The target is a YlxR family protein from Actinomycetota.

Target sequence, possibly a single domain: MTPRRTCIGCRRVRPQDELVRVARTAQGELVLSRRQPGRGAWLCPGSPVCLAAAERRGGFARALRASVSAEAVATLRERLGA

Starting antibody Fv, with VH and VL each numbered sequentially: VH: QVQLVQSGAEVKKPGASVKVSCKASGYTFTSYRMVWVRQAPGQGLEWMGDLNFASGRAFYSENFKGRVTMTRDTSTSTVYMELSSLRSEDTAVYYCARPPFGTLYFAHWGQGTLVTVSS VL: DIQMTQSPSSLSASVGDRVTITCQASQDVDDNLSWYQQKPGKAPKLLIYYADRLADGVPSRFSGSGSGQDYTLTISSLQPEDFATYYCLQSNSLPSTFGQGTKLEIK

Backbone model:
Amino acid sequence: MTPRRTCIGCRRVRPQDELVRVARTAQGELVLSRRQPGRGAWLCPGSPVCLAAAERRGGFARALRASVSAEAVATLRERLGA
Amino acid sequence: QVQLVQSGAEVKKPGASVKVSCKASGYTFTSYRMVWVRQAPGQGLEWMGDLNFASGRAFYSENFKGRVTMTRDTSTSTVYMELSSLRSEDTAVYYCARPPFGTLYFAHWGQGTLVTVSS
Amino acid sequence: DIQMTQSPSSLSASVGDRVTITCQASQDVDDNLSWYQQKPGKAPKLLIYYADRLADGVPSRFSGSGSGQDYTLTISSLQPEDFATYYCLQSNSLPSTFGQGTKLEIK
């Protein structure tokens, strides 16, 4: 069975196959990755609202257990088309 | 349902420019990236670049960076790709494609626009 | 830039055959790998995303596998409508790059 994860934006629990994983590289960048080592931050696909909510609430830093710069989030947002 | 409708076929002479449009409809959000891909006759797919519709910023393939410009019109939900200094090897079908927000895979494609560059 | 090499460049097969097509990246693409089917005169159609996820409306005879630099598209039992050209795409790093394509022809 597919593990279930919580979207860091809307806080709904879903199978991880229904979510997008964001990971933090050693350089502090945020990337879309299913296999990058370490913790992941999970978001609903197709939802700019979930991304915005995650930003407002510090959801990336909390889920990743690491500091996340405003620049890293902005770069991710640009890559996703927000 | 998401639809991408492109402008019609074009015939151009070497040295001219072409501007292909891609109008998006049938979606809930205006936050997305629009990708441009071309395919010369009998050849494979070539990624040209993409445009963040929200910001208007684009990333271009180095193969096209000096000759391609991507823009958008937010009022009509239309993205444009302009290719200048046309050569015969620019004869191709040009596609727009759109990843769903938050993804990197091209789920939606336009029908393609044939651009023919000949003397 | 990440180079994507597909194998084979072409193949002939019969209805009912099992077919595998491979795609090798010049560096790790972290499962940001998708597969597309294209028929003559038509736009490409998404089959597989994130290396192994089946796109909506795509028959279950299509599957994807692999990780890192090596990825495979499998068609478990070919149907007449599956004769087409297949492309992989890495979208891990800009610029995104396609494989050169694999033409699948009826025997």
């Amino acid at each position: 069975m597919t593990p279930r994860r919580t979207c860091i934006g809307c806080r709904r629990v879903r199978p991880q196959d229904e979510l997008v994983r964001v990971a933090r590289t050693a350089q502090g960048e945020l990337v879309l990755s299913r296999r990058q080592p370490g913790r992941g931050a999970w978001l609903c696909p197709g939802s700019p609202v979930c991304l915005a909510a995650a930003e407002r609430r510090g959801g990336f830093a909390r889920a990743l257990r690491a500091s996340v710069s405003a620049e890293a989030v902005a770069t991710l947002r640009e890559r996703l088309g927000a | 349902q998401v639809q991408l409708v492109q402008s019609g076929a074009e015939v151009k002479k070497p040295g001219a420019s072409v501007k292909v449009s891609c109008k998006a409809s049938g979606y809930t959000f205006t936050s997305y990236r629009m990708v441009w891909v071309r395919q010369a006759p009998g050849q494979g797919l070539e990624w040209m670049g993409d445009l963040n519709f929200a910001s208007g910023r684009a990333f271009y393939s180095e193969n096209f960076k000096g000759r391609v410009t991507m823009t958008r019109d937010t009022s009509t939900s239309t993205v444009y790709m302009e290719l200048s200094s046309l050569r015969s090897e620019d004869t191709a079908v040009y596609y727009c494609a759109r990843p769903p927000f938050g993804t990197l895979y091209f789920a939606h494609w336009g029908q393609g626009t044939l651009v023919t560059v000949s003397s | 830039d990440i180079q994507m090499t597909q194998s084979p460049s072409s193949l002939s097969a019969s209805v009912g055959d099992r077919v595998t097509i491979t795609c090798q990246a010049s560096q790790d693409v972290d499962d940001n790998l998708s597969w597309y089917q294209q028929k003559p005169g038509k736009a490409p159609k998404l089959l597989i995303y994130y290396a192994d996820r089946l796109a909506d409306g795509v028959p279950s005879r299509f599957s994807g596998s692999g990780s890192g630099q090596d990825y495979t598209l499998t068609i478990s039992s070919l149907q007449p409508e599956d004769f087409a050209t297949y492309y992989c795409l890495q979208s891990n790093s800009l610029p995104s790059t396609f494989g050169q394509g694999t033409k699948l022809e009826i025997k």

All structures and binding effects here are predictions, and none has been measured.

The first candidate changes VL arginine 53 to tyrosine, and predicted affinity falls far below that of the starting design, our incumbent. In CDR-L2, Arg53 packs against the target's Asp17 and forms a salt bridge with it. Tyrosine cannot supply that positive charge, which may be part of the trouble, but the candidate yields no reliable bound structure to inspect.

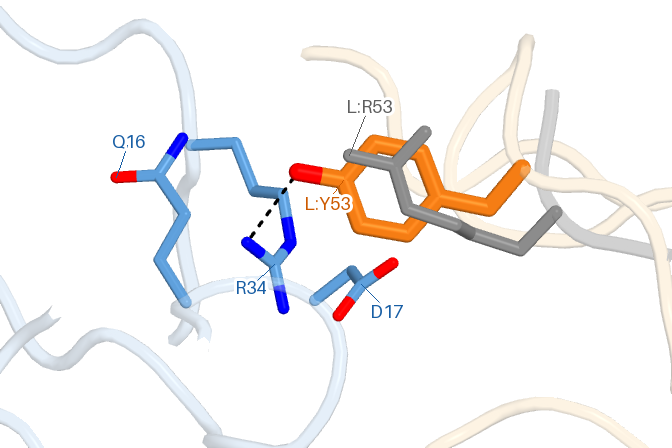
VL arginine 53 to tyrosine near target Gln16, Asp17 and Arg34, with the old side chain gray, the new one orange and the target's residues blue. Here and below, any dashes link polar atoms that lie close in one sampled model; some don't hold up in repeat predictions, and the text doesn't count them.

Once VH phenylalanine 106 is changed to leucine, the binder is expected to grip about as tightly as the incumbent. Neither side chain at this CDR-H3 position keeps steady contact with the target. Elsewhere, VH Arg33 gains a salt bridge to target Glu78, while VL Tyr50 stops packing against target Arg34. Phenylalanine stays.

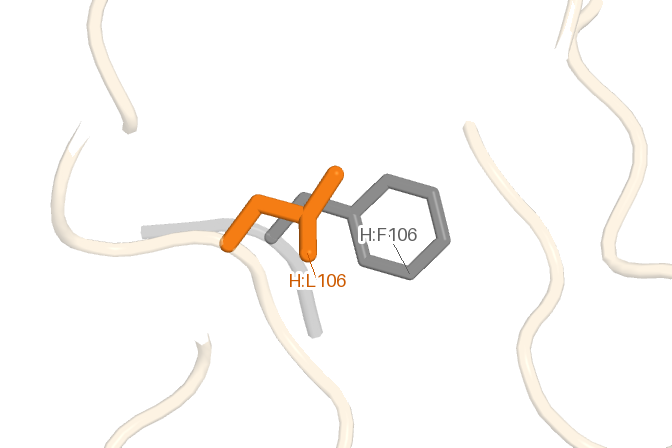
VH phenylalanine 106 to leucine, with no target residue near enough to be drawn.

Changing VL arginine 53 to lysine has a favorable predicted effect on binding. Lysine keeps the packing and salt bridge with target Asp17 and, in this model, avoids arginine's close approach to the like-charged target Arg34. VH Phe29 also picks up contacts with target Ser47 and Val49. A more compact positive group may fit better between an acidic and a basic neighbor. This candidate becomes the incumbent.

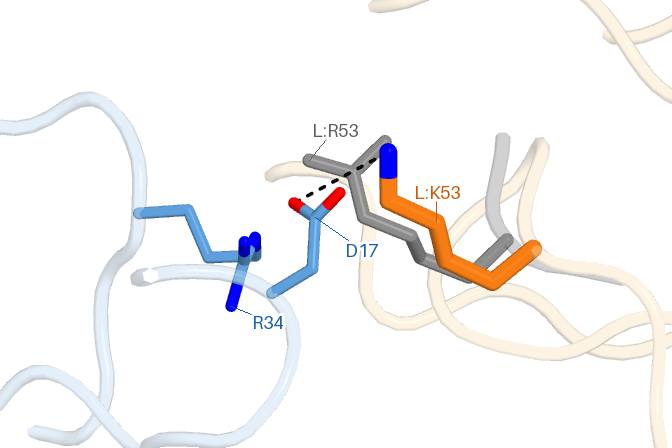
VL arginine 53 to lysine, with target Asp17 and Arg34.

Modelling VL asparagine 32 to histidine suggests better binding. In the incumbent, this CDR-L1 asparagine only grazes target Leu32. Histidine packs against the leucine and hydrogen bonds to its backbone, plausibly because its ring offers both a flat surface and polar nitrogens. Next door, VL Asp31 gains a salt bridge to target Arg34, although VL Asp30 loses some contact with target Ser33 and Arg35. Histidine is carried forward alongside Lys53.

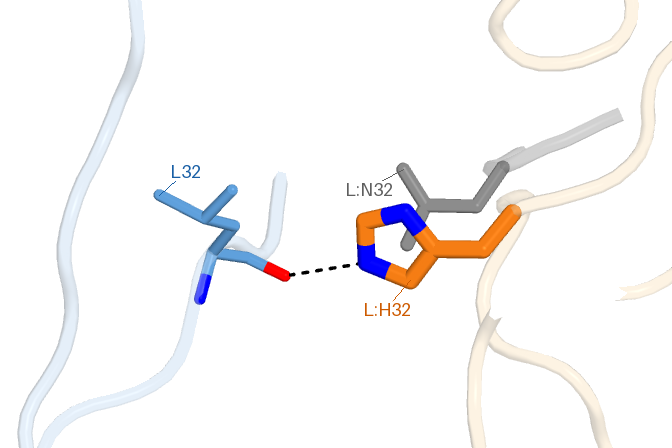
VL asparagine 32 to histidine, with target Leu32.

If VH tyrosine 32 goes to tryptophan, VL serine 91 to phenylalanine and VL leucine 94 to phenylalanine, the binder is predicted to bind far worse. In the incumbent, the backbone of VH Tyr32 hydrogen bonds to that of target Gly81. In CDR-L3, the Ser91 backbone bonds to target Arg79, and Leu94 packs against the same arginine. The larger rings may crowd this region, but with no dependable model of the complex and no separate tests, none can be singled out. All are dropped.

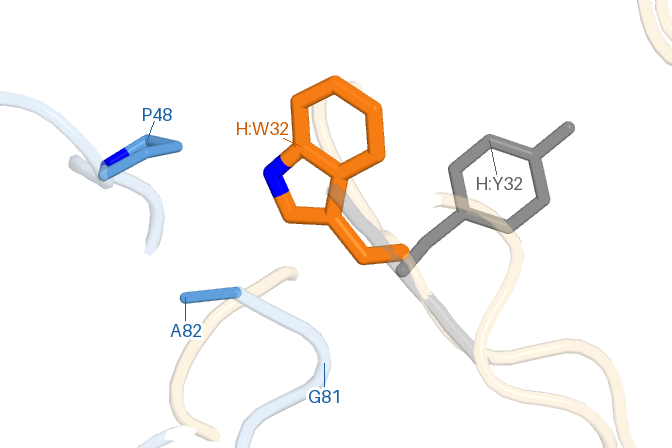
VH tyrosine 32 to tryptophan, with target Pro48, Gly81 and Ala82.

Set VH arginine 57 to glutamate against the incumbent, and the predicted advantage goes to the incumbent. Arg57, in CDR-H2, forms a salt bridge with target Glu78, whereas glutamate hardly reaches that residue. Reversing the charge probably turns attraction into repulsion. Nearby, VH Ala54 also loses its packing against target Ala82.

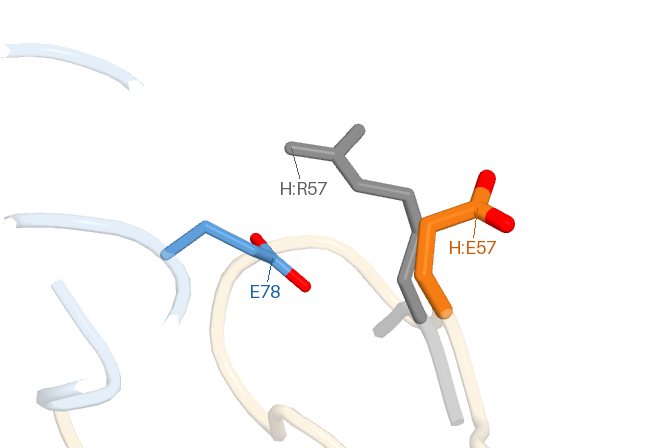
VH arginine 57 to glutamate, with target Glu78.

The variant changing VL lysine 53 to histidine has lower predicted affinity than the incumbent. In the current model, lysine lies near target Arg34 and no longer shows its bridge to Asp17, so that pairing is not a steady one. Histidine just brushes Arg34, and removing the like charge brings no net benefit. Taken with the tyrosine result, this suggests that the position prefers a flexible, positive side chain to a ring. Lysine stays.

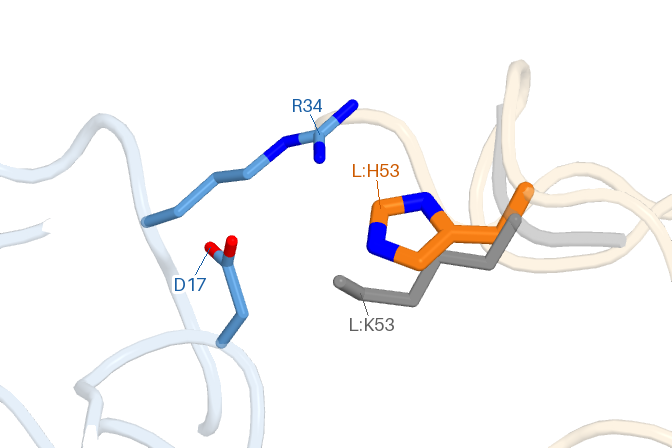
VL lysine 53 to histidine, with target Asp17 and Arg34.

With VH phenylalanine 29 changed to tyrosine, the binder should hold the target about as tightly as the incumbent does, by prediction. Both rings pack from CDR-H1 against target Pro48 and Val49. The added hydroxyl finds no new partner, and the change is not kept.

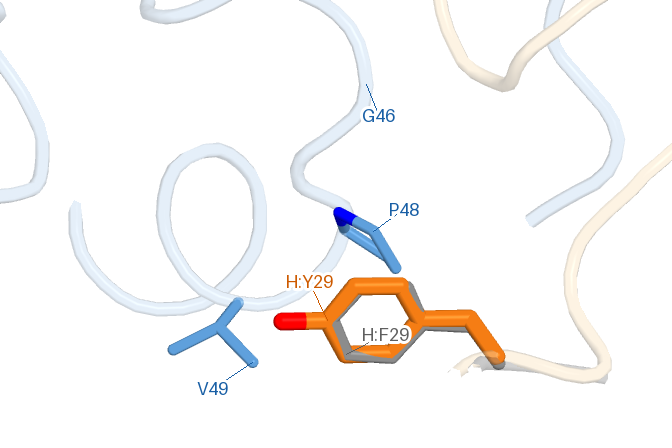
VH phenylalanine 29 to tyrosine, with target Gly46, Pro48 and Val49.

For VL aspartate 30 to glutamate, the computed effect on binding is strongly unfavorable. Both acids hydrogen bond to target Ser33, so the contacts do not explain the size of the drop. One possibility is that the extra methylene fits poorly in this part of CDR-L1. Aspartate stays.

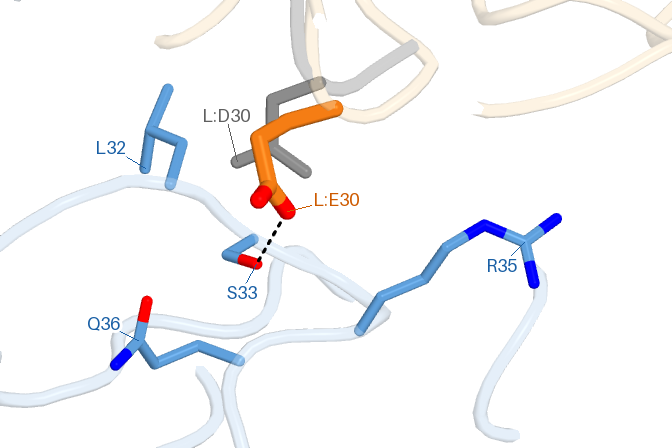
VL aspartate 30 to glutamate, with target Leu32, Ser33, Arg35 and Gln36.

The prediction for VH serine 31 to asparagine points to essentially unchanged binding. Serine packs against target Pro48, and the larger asparagine reaches Ala82 as well. Meanwhile, VH Phe29 loses touch with target Val49, so the gain and loss may cancel. The incumbent keeps its serine.

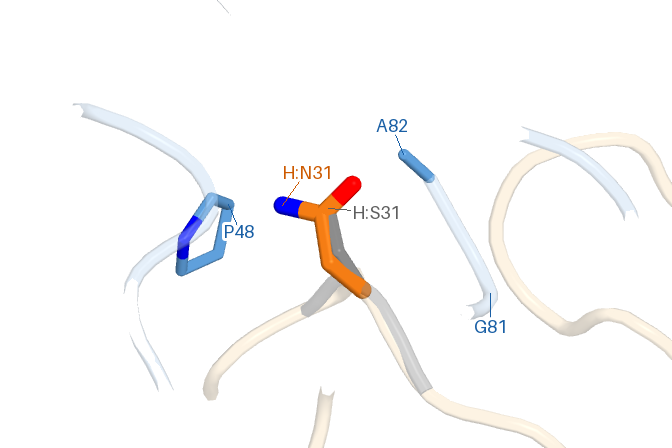
VH serine 31 to asparagine, with target Pro48, Gly81 and Ala82.

If VL aspartate 31 becomes leucine, the binder is expected to bind worse. Aspartate packs against target Arg34 and Arg35 and forms salt bridges with both, while leucine retains only the packing against Arg35. VL Tyr50 and Asp52 also lose polar contacts with Arg34. VL Asp28 gains a bridge to Arg35, but that apparently does not compensate. This basic loop seems to need an acid facing it, and Asp31 remains.

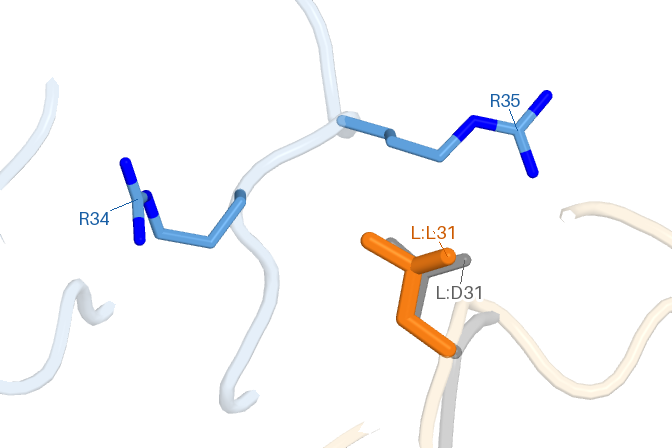
VL aspartate 31 to leucine, with target Arg34 and Arg35.

The next candidate combines VH phenylalanine 53 to tyrosine, VL histidine 32 to asparagine and VL lysine 53 to arginine, and the incumbent has a large predicted advantage. VH position 53 has no steady target contact either way. VL Asn32 keeps the hydrogen bond to the backbone of target Leu32 but loses histidine's packing. VL Arg53 bridges to target Asp17 while still lying close to Arg34. Both VL changes undo earlier gains, which probably explains much of the loss, though the VH tyrosine's share is unknown. None is kept.

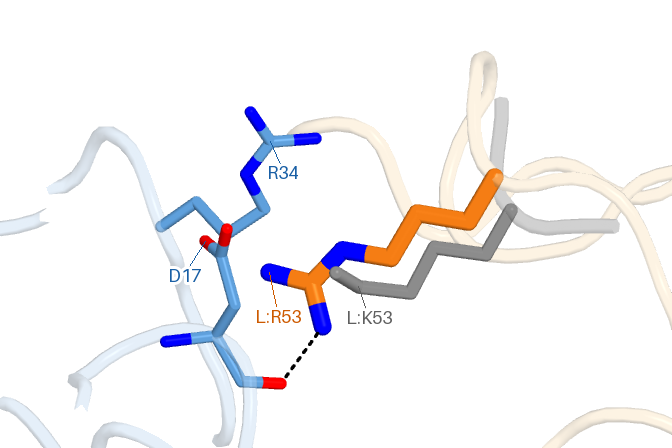
VL lysine 53 to arginine, with target Asp17 and Arg34.

A variant carrying VH phenylalanine 29 to tyrosine, VH proline 99 to isoleucine and VH glycine 102 to methionine shows higher predicted affinity than the incumbent. In CDR-H3, Gly102 only skims target Val20, Leu32 and Leu80. Methionine packs against target Leu43 and Pro45, and its backbone hydrogen bonds to that of Leu80, although neighboring VH Phe101 loses its backbone bond to target Gly46.

Position 99 makes no steady target contact before or after, and Tyr29 gives up the packing on target Pro48 and Val49 for a faint touch on Gly46. A flexible hydrophobic side chain filling space that glycine left empty is the likeliest source of the gain, especially as Tyr29 alone was neutral. Still, Met102 is never tested apart from Ile99, which could reshape the loop. All three changes enter the new incumbent.

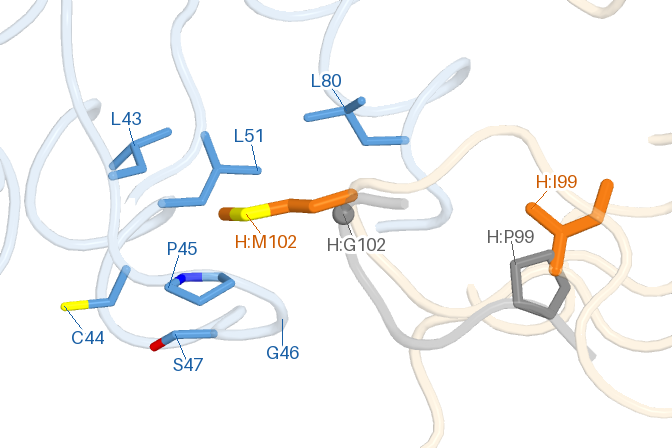
VH glycine 102 to methionine and proline 99 to isoleucine, with target residues including Leu43, Pro45 and Leu80.

Once VH phenylalanine 101 is changed to lysine, the modelled grip is far looser than the incumbent's. The phenyl ring nestles among target Gly46, Ser47, Pro48, Leu51, Leu80, Gly81 and Ala82, and lysine keeps only Gly46 and Pro48. VH Met102 shifts off target Leu43, and VH Asn52 and Ala54 lose hold of target Ala82. A slender, charged side chain is probably a poor substitute for a broad ring in this largely nonpolar site. Phenylalanine stays.

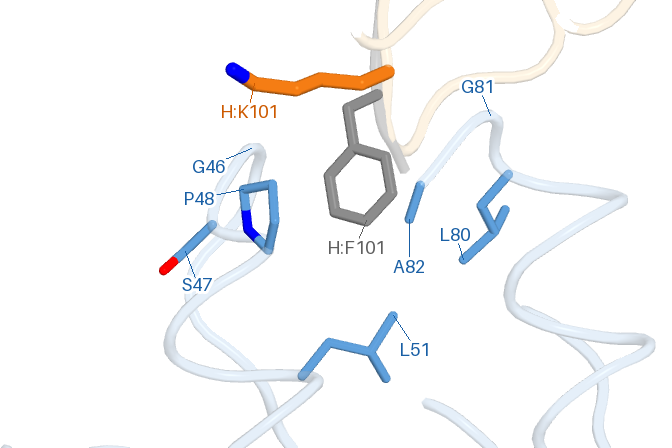
VH phenylalanine 101 to lysine, with target residues including Gly46, Pro48, Leu51 and Leu80.

Taken together, VH tyrosine 29 to phenylalanine, VH alanine 54 to serine and VH methionine 102 to leucine are predicted to be unfavorable for binding. Phe29 regains packing against target Pro48, but Ser54 has only slight contact with target Gly81 and Ala82, where alanine packed against Ala82. Leu102 keeps the backbone bond to target Leu80 and packs against it, yet misses Leu43 and Pro45. Leucine's shorter reach, serine's polarity or both could be responsible. The incumbent stands.

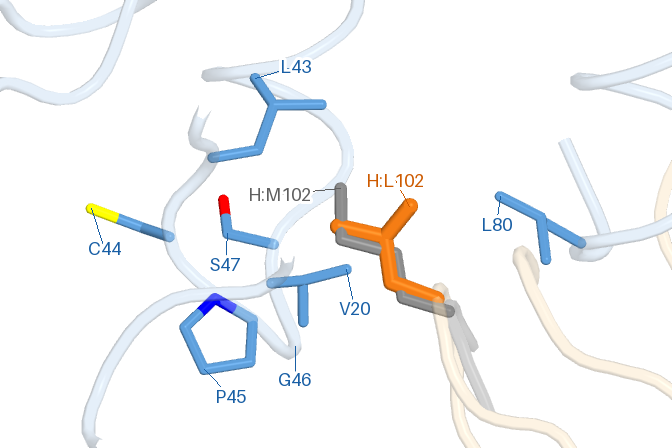
VH methionine 102 to leucine, with target residues including Leu43, Pro45 and Leu80.

Modelling VH tyrosine 29 to leucine suggests that binding stays about the same. Tyrosine only grazes target Gly46, and leucine makes no lasting contact, so there appears to be little to lose here. Tyrosine is retained.

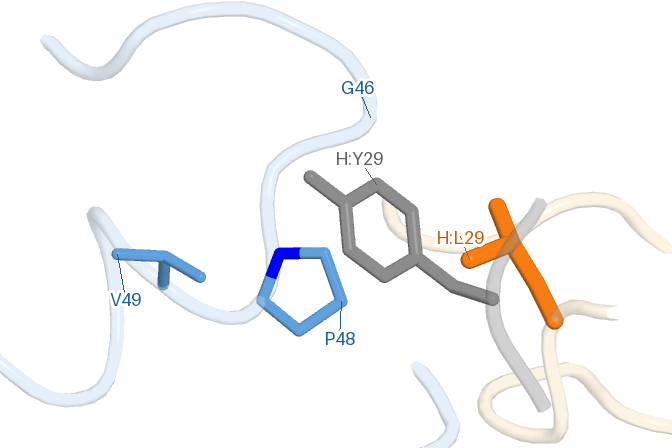
VH tyrosine 29 to leucine, with target Gly46, Pro48 and Val49.

If VL aspartate 30 is changed to asparagine, the binder is expected to bind about equally well. Asparagine keeps the hydrogen bond to target Ser33, packs against it and adds a bond to the backbone of target Leu32, without a clear payoff. Since the longer glutamate fared much worse in its prediction, length seems to matter more than charge here. Aspartate stays.

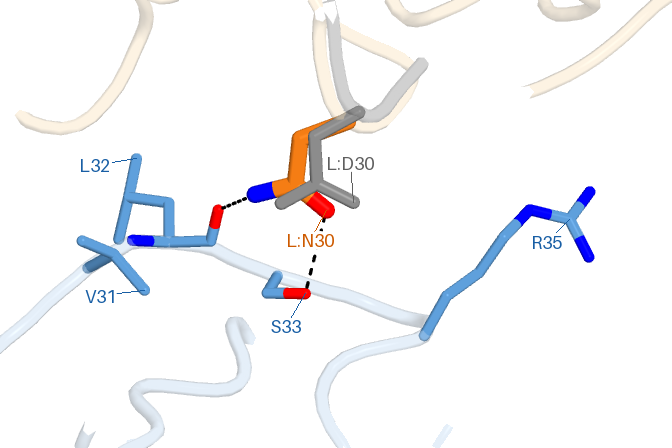
VL aspartate 30 to asparagine, with target Val31, Leu32, Ser33 and Arg35.

VH serine 55 to threonine against the incumbent is a predicted tie. Both side chains offer a hydroxyl that hydrogen bonds from CDR-H2 to target Glu78, and the extra methyl seems to be tolerated without helping. VH Met102 gains a contact with target Gly46, but the change is not kept.

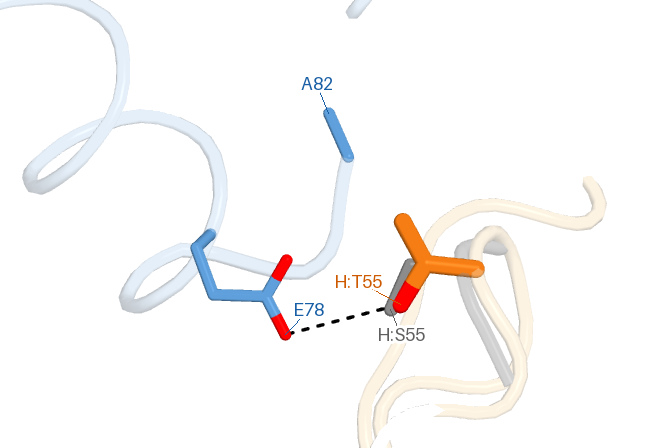
VH serine 55 to threonine, with target Glu78 and Ala82.

The best design overall is the remaining incumbent, with VH Tyr29, Ile99 and Met102 and VL His32 and Lys53. It is predicted to bind far better than the starting design, and its interface is modelled with confidence.

Final sequence: VH: QVQLVQSGAEVKKPGASVKVSCKASGYTYTSYRMVWVRQAPGQGLEWMGDLNFASGRAFYSENFKGRVTMTRDTSTSTVYMELSSLRSEDTAVYYCARIPFMTLYFAHWGQGTLVTVSS VL: DIQMTQSPSSLSASVGDRVTITCQASQDVDDHLSWYQQKPGKAPKLLIYYADKLADGVPSRFSGSGSGQDYTLTISSLQPEDFATYYCLQSNSLPSTFGQGTKLEIK

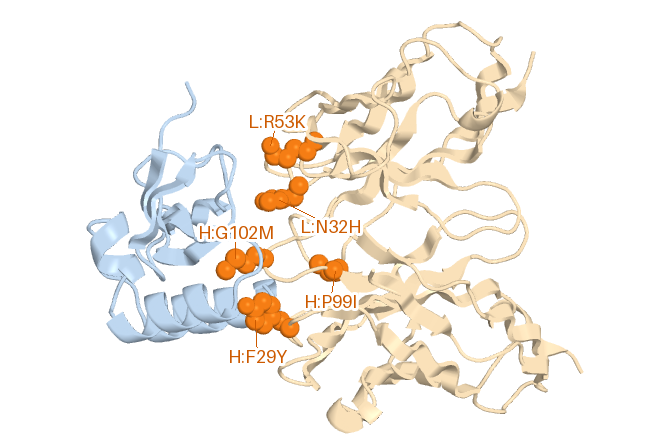
The whole final complex, with the target pale blue, the binder pale orange and side chains that differ from the start shown as orange spheres.

Against this target, the predictions favor a hydrophobic CDR-H3. VH Phe101 supplies a broad ring for the site around target Pro48, Leu51 and Leu80, and VH Met102, introduced together with Ile99, extends to target Leu43 and Pro45. Beside them, target Glu78 is served by a positive side chain at VH 57, a small hydroxyl at VH 55 and hydrogen bonds from VH Asn52.

On the VL side, the predictions favor acids facing the target's Arg34 and Arg35, with Asp31 pairing with both and Asp52 with Arg34. Position 30 suits a short polar residue, either aspartate or asparagine. Position 32 suits histidine, which both packs and hydrogen bonds at target Leu32, and lysine does best among the residues tried at 53.

The changes predicted to hurt are lysine at VH 101, an acid at VH 57, loss of the acid at VL 31, glutamate at VL 30, tyrosine or histidine at VL 53, and bulkier rings introduced together at VH 32, VL 91 and VL 94. VH positions 29, 31 and 106 tolerate the alternatives tried, but show no predicted gain from them alone.